Client: The target is an RNA polymerase sigma factor of the sigma-70 family, with this sequence: MEDELIRMVKEAKTGNKEVLIKLIMSQKQDYYRLAYTYMKNQEDALDAMEDMILKVYENLKKLKDHASFYSWSKTILVNCCRDNLRRKNKVLLFRNVPEGSHEDVFHRIEEQMDIEEHWEKLNQKYQEVLKLRYYLDMDYESIAKLLKIPLGTVKSRIHTGLFKLKQSMGVSKG

The starting binder is this minibinder: DDDDEEGEKIFSEMLKILKEKFPDGKNDKETLLLFIAALRAYFYFLETGNKEAAIEYLSEFLS

Backbone model:
Amino acid sequence: MEDELIRMVKEAKTGNKEVLIKLIMSQKQDYYRLAYTYMKNQEDALDAMEDMILKVYENLKKLKDHASFYSWSKTILVNCCRDNLRRKNKVLLFRNVPEGSHEDVFHRIEEQMDIEEHWEKLNQKYQEVLKLRYYLDMDYESIAKLLKIPLGTVKSRIHTGLFKLKQSMGVSKG
Amino acid sequence: DDDDEEGEKIFSEMLKILKEKFPDGKNDKETLLLFIAALRAYFYFLETGNKEAAIEYLSEFLS
Repeated sequence: MEDELIRMVKEAKTGNKEVLIKLIMSQKQDYYRLAYTYMKNQEDALDAMEDMILKVYENLKKLKDHASFYSWSKTILVNCCRDNLRRKNKVLLFRNVPEGSHEDVFHRIEEQMDIEEHWEKLNQKYQEVLKLRYYLDMDYESIAKLLKIPLGTVKSRIHTGLFKLKQSMGVSKG
Repeated sequence: DDDDEEGEKIFSEMLKILKEKFPDGKNDKETLLLFIAALRAYFYFLETGNKEAAIEYLSEFLS
């Protein structure tokens, strides 16, 4: 299985577009689900996948570890999603006031701010590993490959991130 | 599952179009954009169950 992956990636690196396409198609659902988790709708998820496919093609020759093709390409996809979200956030500033929303009347900001405040206080590196682990249900090794950091760093960031959230939210340190 | 097989038929037809338009892979980026269009049609078909709508969607991307 892994030997076949390595062979296909080598063939794709020679410029064989059909093999590159086959590599991507074999995990098309995984790519889509990952992008959809970030983008929250089909069109934006497909846009991110398009960006990823083109960047994979442009950068495939740089990939040294052929066995890491899927973790490497999913890293590119996550970065594409994050870039697209940054642009979307600038365009969607008016989305902060949803149509017909009256939530400001109750100032549910206190409850929402409590959770959001604690989350926003986390360094982005903790936020990202926690999102990948618990929102996207990725295992530690997949996260490490995706983010190009050591497995130990993933473990420590998850542990520290959870600890900081628990402390912030008033959960007993036990 | 059954819809996934229909999506693969659409994808196979797009590969034929790719060979006709880019027989030598001279413009690899355009070849990948046709693949991306096929991929969009595939997921659009899975979401809607409508083959004609998926093909029309693909035609708009190719034009």

Consultant: Every structure and effect here is a computed prediction, and no binding has been measured.

Client: Binder Lys19 forms a salt bridge with target Glu18, while binder Asp28 pairs with target Lys17 and hydrogen-bonds to Tyr57. What is the net effect of K19R/D28P on binding?

Consultant: A predicted net loss, so the starting design remains the parent. The mutant has no reliable placement on the target. Proline gives up aspartate's polar contacts, which may contribute, but the two mutations can't be separated.

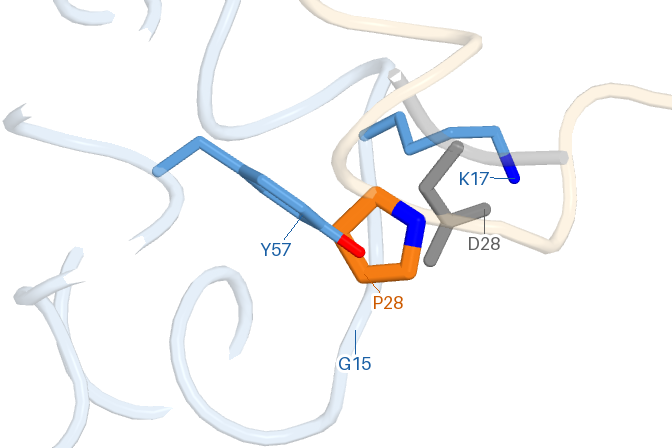
D28P on the parent's pose near target Lys17 and Tyr57, with the old side chain gray, the new one orange and target residues blue. Here and below, any dashes link polar atoms that lie close in one sampled model; the text follows the consensus of the predictions, so the two can differ.

Client: Binder Arg40 forms salt bridges with target Glu43, Asp47 and Glu50. Binder Tyr44 grazes target Gln42, and Leu18 has no lasting contact. Would L18F/R40A/Y44F hurt how the binder sticks?

Consultant: Yes, it's predicted to hurt, and the binding arrangement becomes uncertain. I suspect Ala40, which leaves that acidic patch without a positive partner.

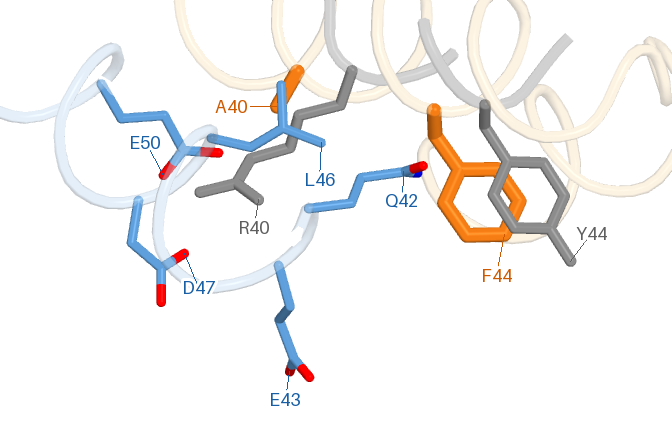
R40A and Y44F with target Gln42, Glu43, Asp47 and Glu50.

Client: In the binder's second helix, Leu39 rests on target Lys28, Phe43 on target Lys28, Gln29, Tyr32 and Leu46, and Leu34 has no stable contact. Would L34G/L39F/F43W likely compromise the hold?

Consultant: Unlikely; the modelled hold tightens, and this becomes the parent. Phe39 reaches target Met25, Met49, Glu50 and Ile53, while Trp43 lies against target Lys28, Tyr32 and Leu46. Binder Phe35 shifts from target Ile24 and Met25 toward Lys17 and Glu18. The larger rings probably fill this mostly hydrophobic surface better, though Gly34, which stays out of contact, could also contribute.

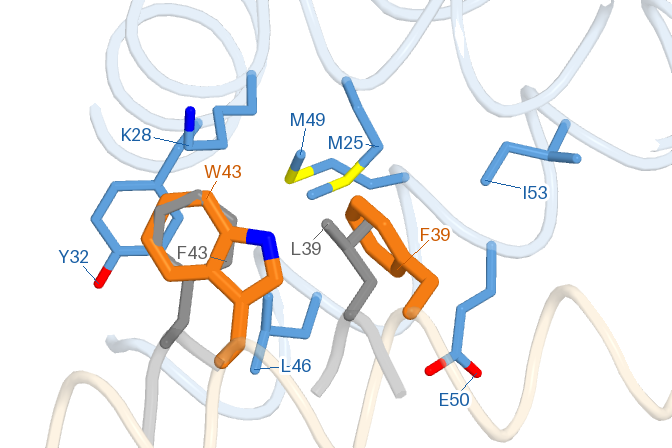
L39F and F43W among target Met25, Lys28, Tyr32, Leu46, Met49 and Ile53.

Client: Binder Leu15 leans on target Glu18, Arg40 holds the acidic patch, and binder Glu47 hydrogen-bonds to target Gln42. Does L15I/R40M/E47Y help or hurt?

Consultant: It hurts badly in the prediction, leaving no dependable pose. Methionine is long like arginine but uncharged, so lost salt bridges are a plausible cause.

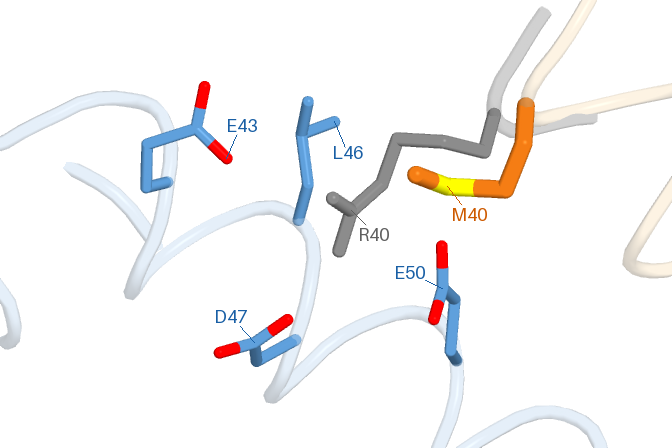
R40M on the parent's pose, facing target Glu43, Asp47 and Glu50.

Client: With binder Leu15 against target Glu18 and binder Asp28 paired with target Lys17, what is the net effect of L15V/D28P?

Consultant: A large predicted loss, with no clear docking position. Valine is shorter than leucine and less suited to a helix, and proline removes a charge pair. Either could matter.

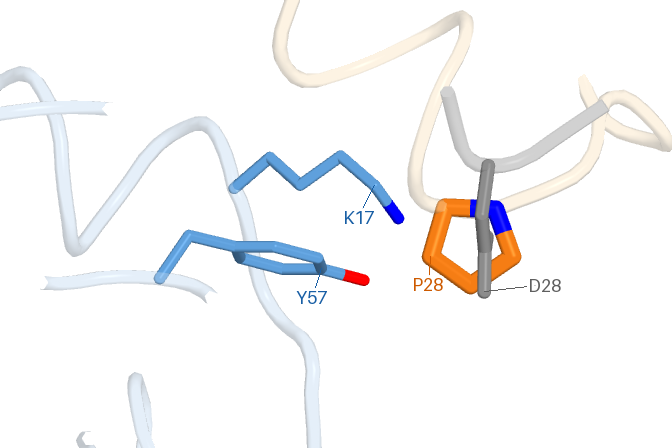
D28P on the parent's pose beside target Lys17 and Tyr57.

Client: Binder Lys19 and Asp28 still pair with target Glu18 and Lys17, respectively. Would K19R/D28P hurt on this parent?

Consultant: No, likely no real effect, and the parent stays. Arg19 keeps the salt bridge but nears the like charge of target Lys22, and Pro28 only brushes target Lys17 and Tyr57. Binder Glu8 also loses its bridge to target Lys28. Perhaps the new aromatic packing lets this parent tolerate mutations the starting design couldn't, which casts more suspicion on Val15 in the previous mutant.

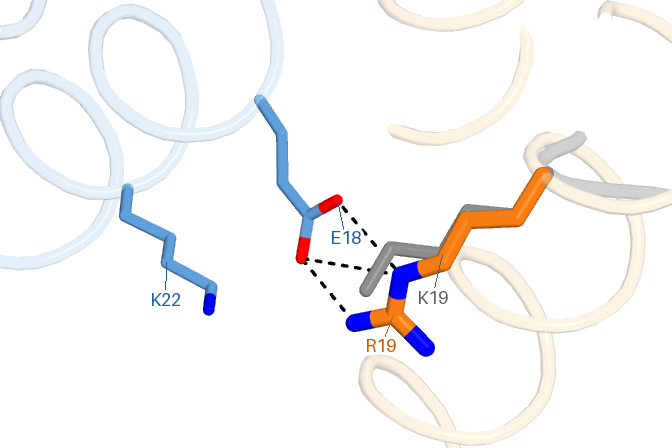
K19R near target Glu18 and Lys22.

Client: Binder Leu32 nestles against target Lys17, Leu54 and Tyr57, and binder Glu47 bonds to target Gln42. Would L32Q/E47Y likely compromise the hold?

Consultant: Yes, severely, according to the prediction, which finds no convincing complex. Glutamine brings a polar amide to a greasy contact, and tyrosine may disrupt the bond to Gln42.

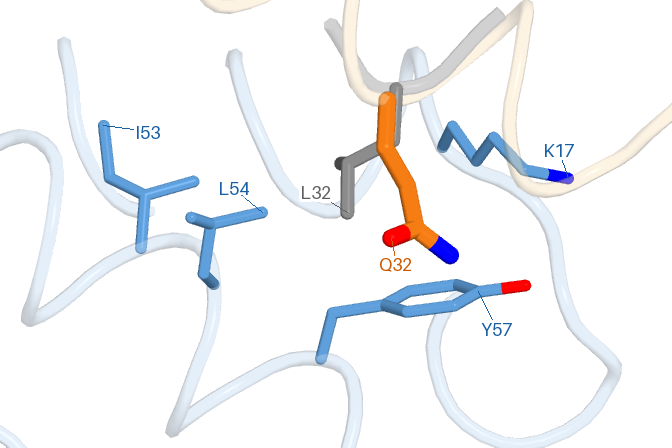
L32Q on the parent's pose near target Lys17, Leu54 and Tyr57.

Client: Binder Glu8 forms a salt bridge with target Lys28, and binder Phe35 covers target Lys17, Glu18 and Ile21. Does E8L/F35Y help or hurt?

Consultant: It's predicted to help, and both mutations carry forward. Tyr35 keeps the same neighbors, Leu8 lightly touches target Met25 and Lys28, and binder Trp43 gains target Met49. Tyrosine may suit a site that mixes hydrophobic and charged groups, but neither mutation can take sole credit.

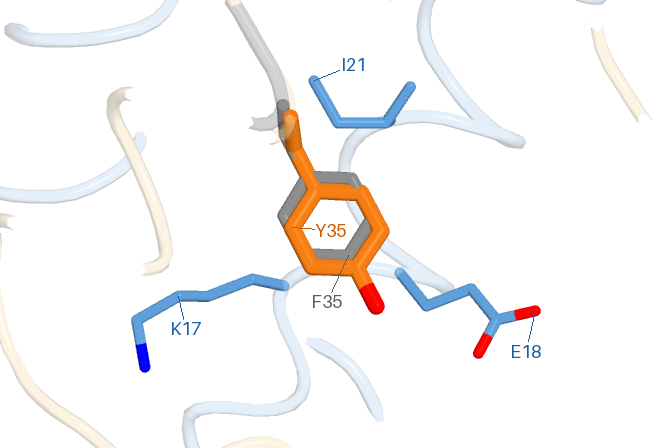
F35Y against target Lys17, Glu18 and Ile21.

Client: Binder Tyr35 now occupies that site, and Arg40 still bridges to the target's acidic patch. What is the net effect of Y35L/R40F?

Consultant: A steep net loss is predicted, and the pose is unresolved. Leucine lacks the ring's broad face, and phenylalanine can't balance carboxylates, so both sites probably suffer.

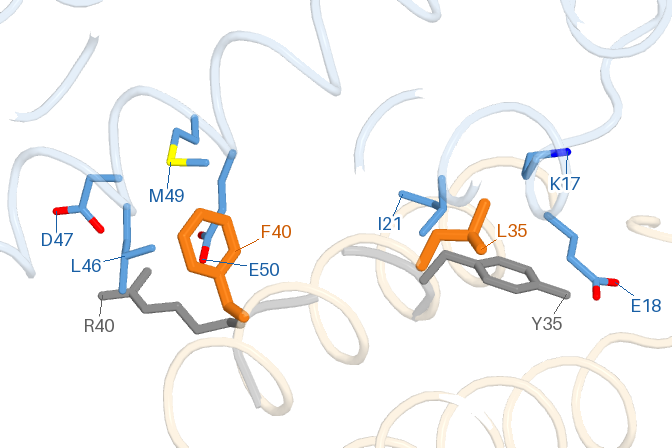
Y35L and R40F on the parent's pose with target Glu18, Ile21, Asp47 and Glu50.

Client: Binder Asp28 now just skims target Lys17, while binder Phe39 sits on target Met25, Met49 and Ile53. Would D28N/F39L hurt?

Consultant: Yes, it's predicted to hurt considerably, with no trustworthy placement. Leucine served in the starting design, but this parent may have come to depend on the larger ring. Losing the charge at 28 could add to that.

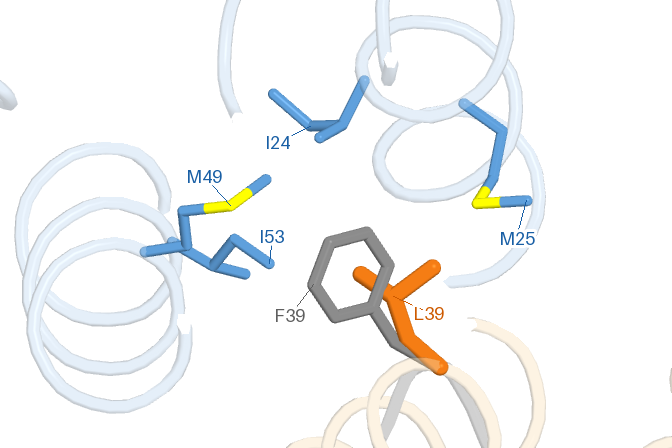
F39L with target Ile24, Met25, Met49 and Ile53.

Client: Binder Leu15 grazes target Glu18 and Lys22, Arg40 engages the acidic patch, and binder Glu47 bonds to target Gln42 near the like-charged Glu43. Would L15N/R40L/E47I likely compromise the hold?

Consultant: Yes, the modelled hold weakens drastically and no definite pose emerges. Any relief from removing Glu47's repulsion is apparently outweighed, possibly by again losing arginine's charge.

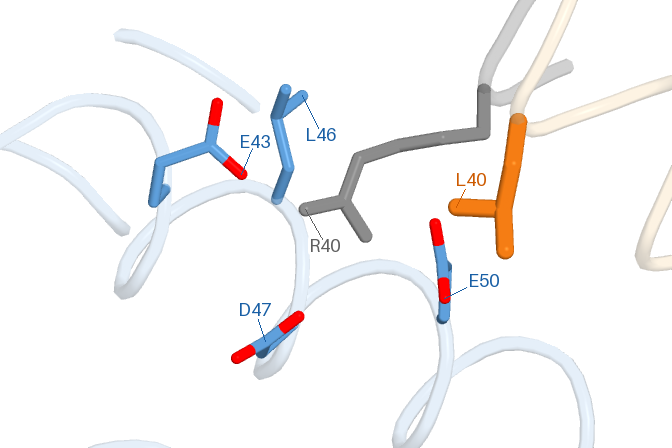
R40L on the parent's pose opposite target Glu43, Asp47 and Glu50.

Client: Binder Tyr35 lies over target Lys17, Glu18 and Ile21, and Phe39 over target Met25, Met49 and Ile53. Does Y35K/F39D help or hurt?

Consultant: It's expected to hurt greatly; the binder finds no settled position. Charges replace both rings, and burying aspartate among methionines and isoleucine would likely be especially costly.

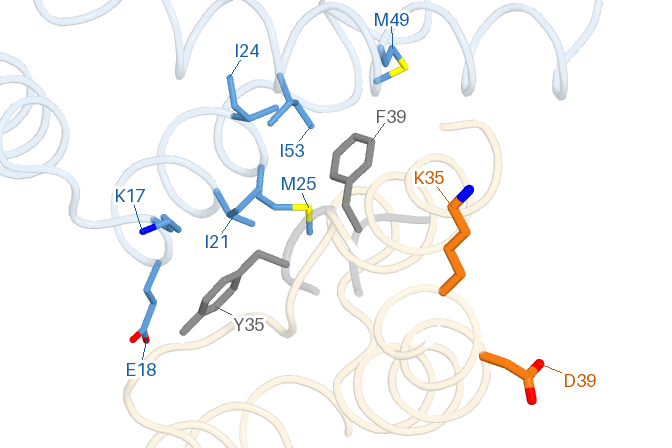
Y35K and F39D on the parent's pose near target Ile21, Met25, Met49 and Ile53.

Client: Binder Lys19 pairs with target Glu18, and binder Leu32 contacts target Lys17, Leu54 and Tyr57. What is the net effect of K19R/L32E?

Consultant: A heavy predicted loss, without a credible pose. Arg19 was tolerated in an earlier mutant, so Glu32 is the likelier cause. Even with target Lys17 nearby, this spot seems to need hydrophobic packing.

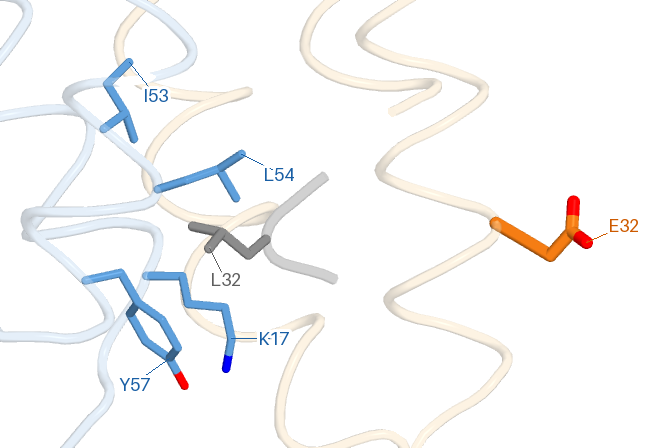
L32E on the parent's pose beside target Lys17, Leu54 and Tyr57.

Client: Binder Ile36 meets target Glu50, Ile53 and Leu54, Phe39 fills its hydrophobic site, and binder Tyr42 rests on target Met25 and Lys28. Would I36L/F39Y/Y42F hurt?

Consultant: Yes, it's predicted to hurt a lot, leaving the docking in doubt. These mutations look conservative, but Leu36 changes the branching and Tyr39 may bury an unpaired hydroxyl. The contacts don't identify a culprit.

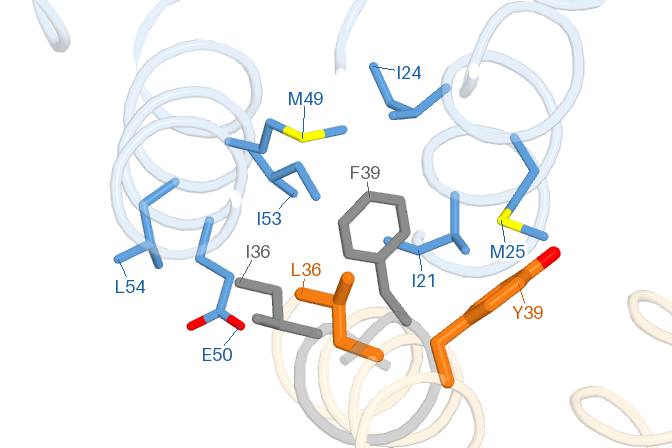
I36L and F39Y on the parent's pose with target Met25, Met49, Ile53 and Leu54.

Client: Binder Phe11 touches target Ile21 and Met25, loop residue Asn27 brushes the target around Lys17, and binder Trp43 spans target Lys28, Tyr32, Leu46 and Met49. Would F11V/N27M/W43Y likely compromise the hold?

Consultant: Yes, the predicted hold is far weaker, and the placement is unreliable. Smaller side chains at both 11 and 43 probably leave hydrophobic surface uncovered.

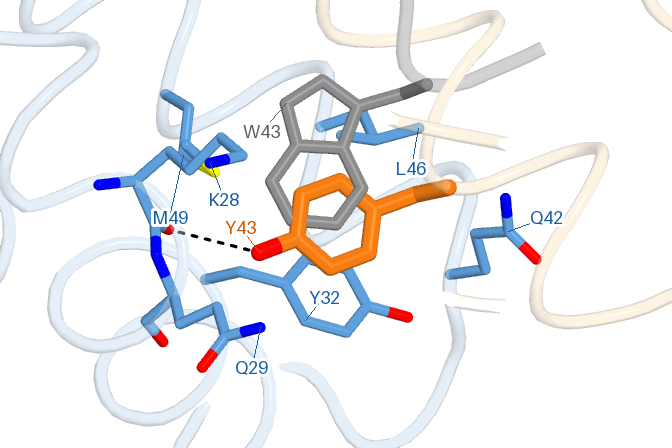
W43Y among target Lys28, Tyr32, Leu46 and Met49.

Client: Binder Asp28 skims target Lys17, while binder Ile36 and Phe39 share target Ile53. Does D28I/I36V/F39G help or hurt?

Consultant: It hurts sharply in the prediction, and no firm arrangement appears. Trimming 36 and removing the side chain at 39 would likely hollow out the interface, and glycine can loosen the helix.

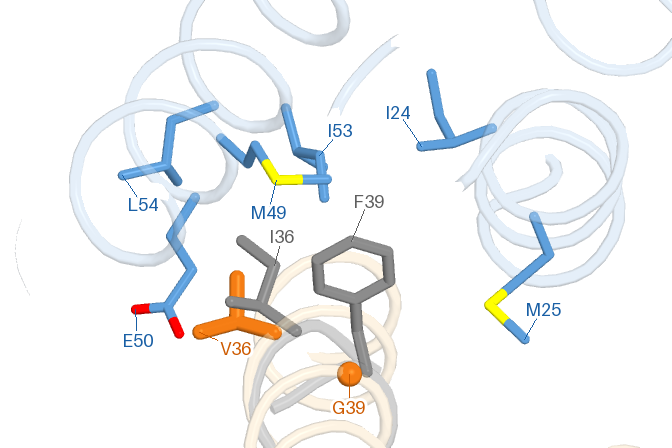
I36V and F39G on the parent's pose near target Met25, Met49, Ile53 and Leu54.

Client: Binder Tyr42 lies against target Met25 and Lys28, and binder Glu47 bonds to target Gln42. What is the net effect of Y42S/E47P?

Consultant: A large net loss is predicted. Ser42 scarcely reaches target Met25, Pro47 makes no lasting contact, and binder Trp43 loses target Met49. Binder Tyr44 gains packing and a hydrogen bond with target Glu43, apparently too little to compensate. Proline may also distort the helix.

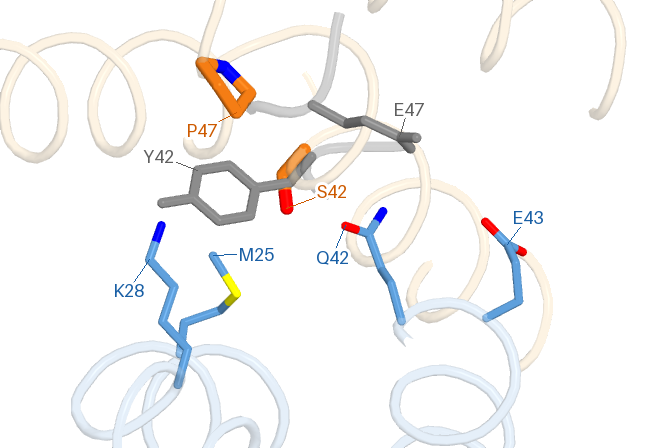
Y42S and E47P with target Met25, Lys28, Gln42 and Glu43.

Client: Binder Asp2, in a loop, has no persistent target contact, and Lys19 pairs with target Glu18. Would D2L/K19R hurt?

Consultant: No, it should actually help, by prediction, and it becomes the parent. Arg19 keeps the bridge despite nearby target Lys22, and binder Tyr35 gains a hydrogen bond to target Glu18. That bond may contribute, but Leu2 stays out of contact, and it's unclear which mutation is responsible.

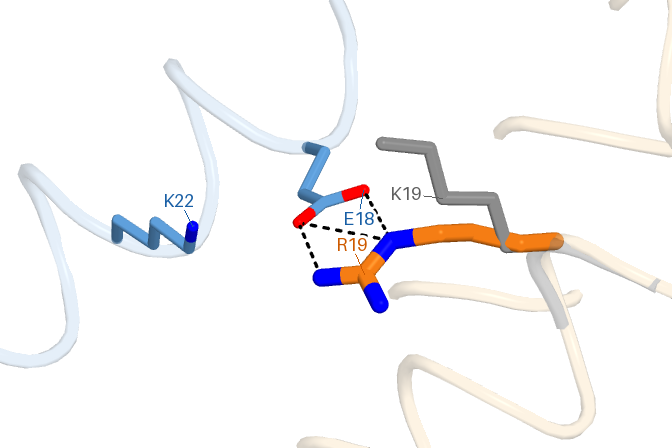
K19R beside target Glu18 and Lys22.

Client: In this parent, binder Asp28 pairs with target Lys17 and hydrogen-bonds to Tyr57. Binder Leu33 grazes target Leu54, and Glu30 has no regular partner. Would D28P/E30K/L33Y likely compromise the hold?

Consultant: Yes, the modelled hold weakens, so the parent stays. Tyr33 settles onto target Leu54 and Lys30 remains unengaged, while Pro28 only brushes target Lys17 and Tyr57. The lost polar contacts may outweigh the added packing, although an earlier parent tolerated proline here.

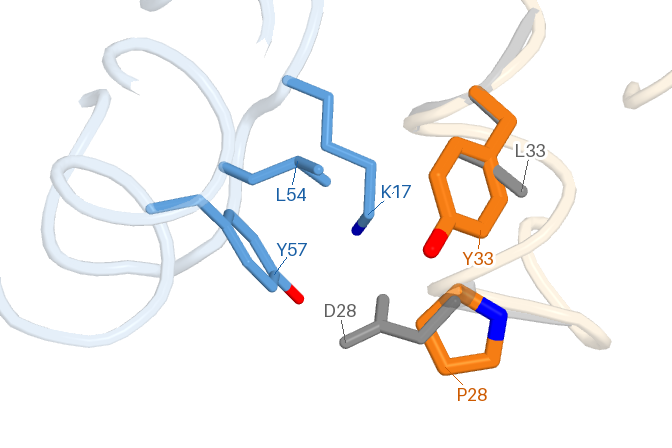
D28P and L33Y near target Lys17, Leu54 and Tyr57.

Client: Which design is best overall?

Consultant: The one carrying D2L/E8L/K19R/L34G/F35Y/L39F/F43W, which has a confidently modelled interface and is predicted to bind far better than the start. Its sequence is: DLDDEEGLKIFSEMLKILREKFPDGKNDKETLLGYIAAFRAYWYFLETGNKEAAIEYLSEFLS

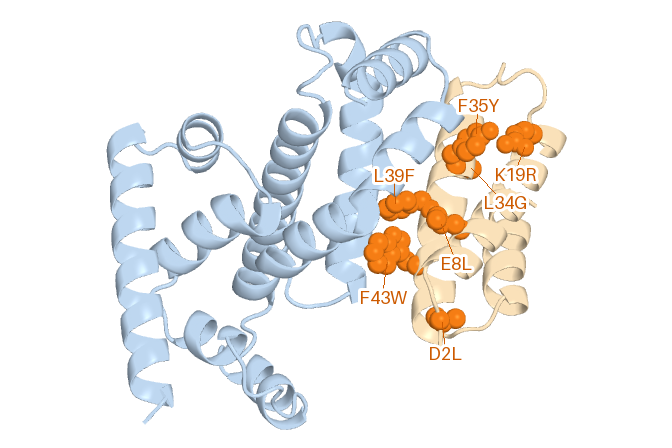
The final complex, with the target pale blue, the binder pale orange and side chains that differ from the start as orange spheres.

Client: What does this target want from a binder?

Consultant: The predictions favor a hydrophobic face on the binder's second helix. That means Phe39 against target Ile24, Met25, Met49 and Ile53, Trp43 against target Tyr32 and Leu46, and aliphatic Leu32 and Ile36 around target Leu54. Binder Tyr35, Tyr42 and, from the first helix, Phe11 add aromatic cover over target Ile21 and Met25, with Leu15 alongside.

They also favor complementary polar groups around that face, especially binder Arg40 at target Glu43, Asp47 and Glu50. Binder Arg19 and Tyr35 meet target Glu18, binder Glu47 bonds to target Gln42, and binder Asp28, which is sometimes replaceable, pairs with target Lys17.

The predictions argue against uncharged residues at binder position 40, polar ones at 32 or 39, and shrinking the aromatic side chains. Because the mutations came in groups, each single-position preference remains an inference.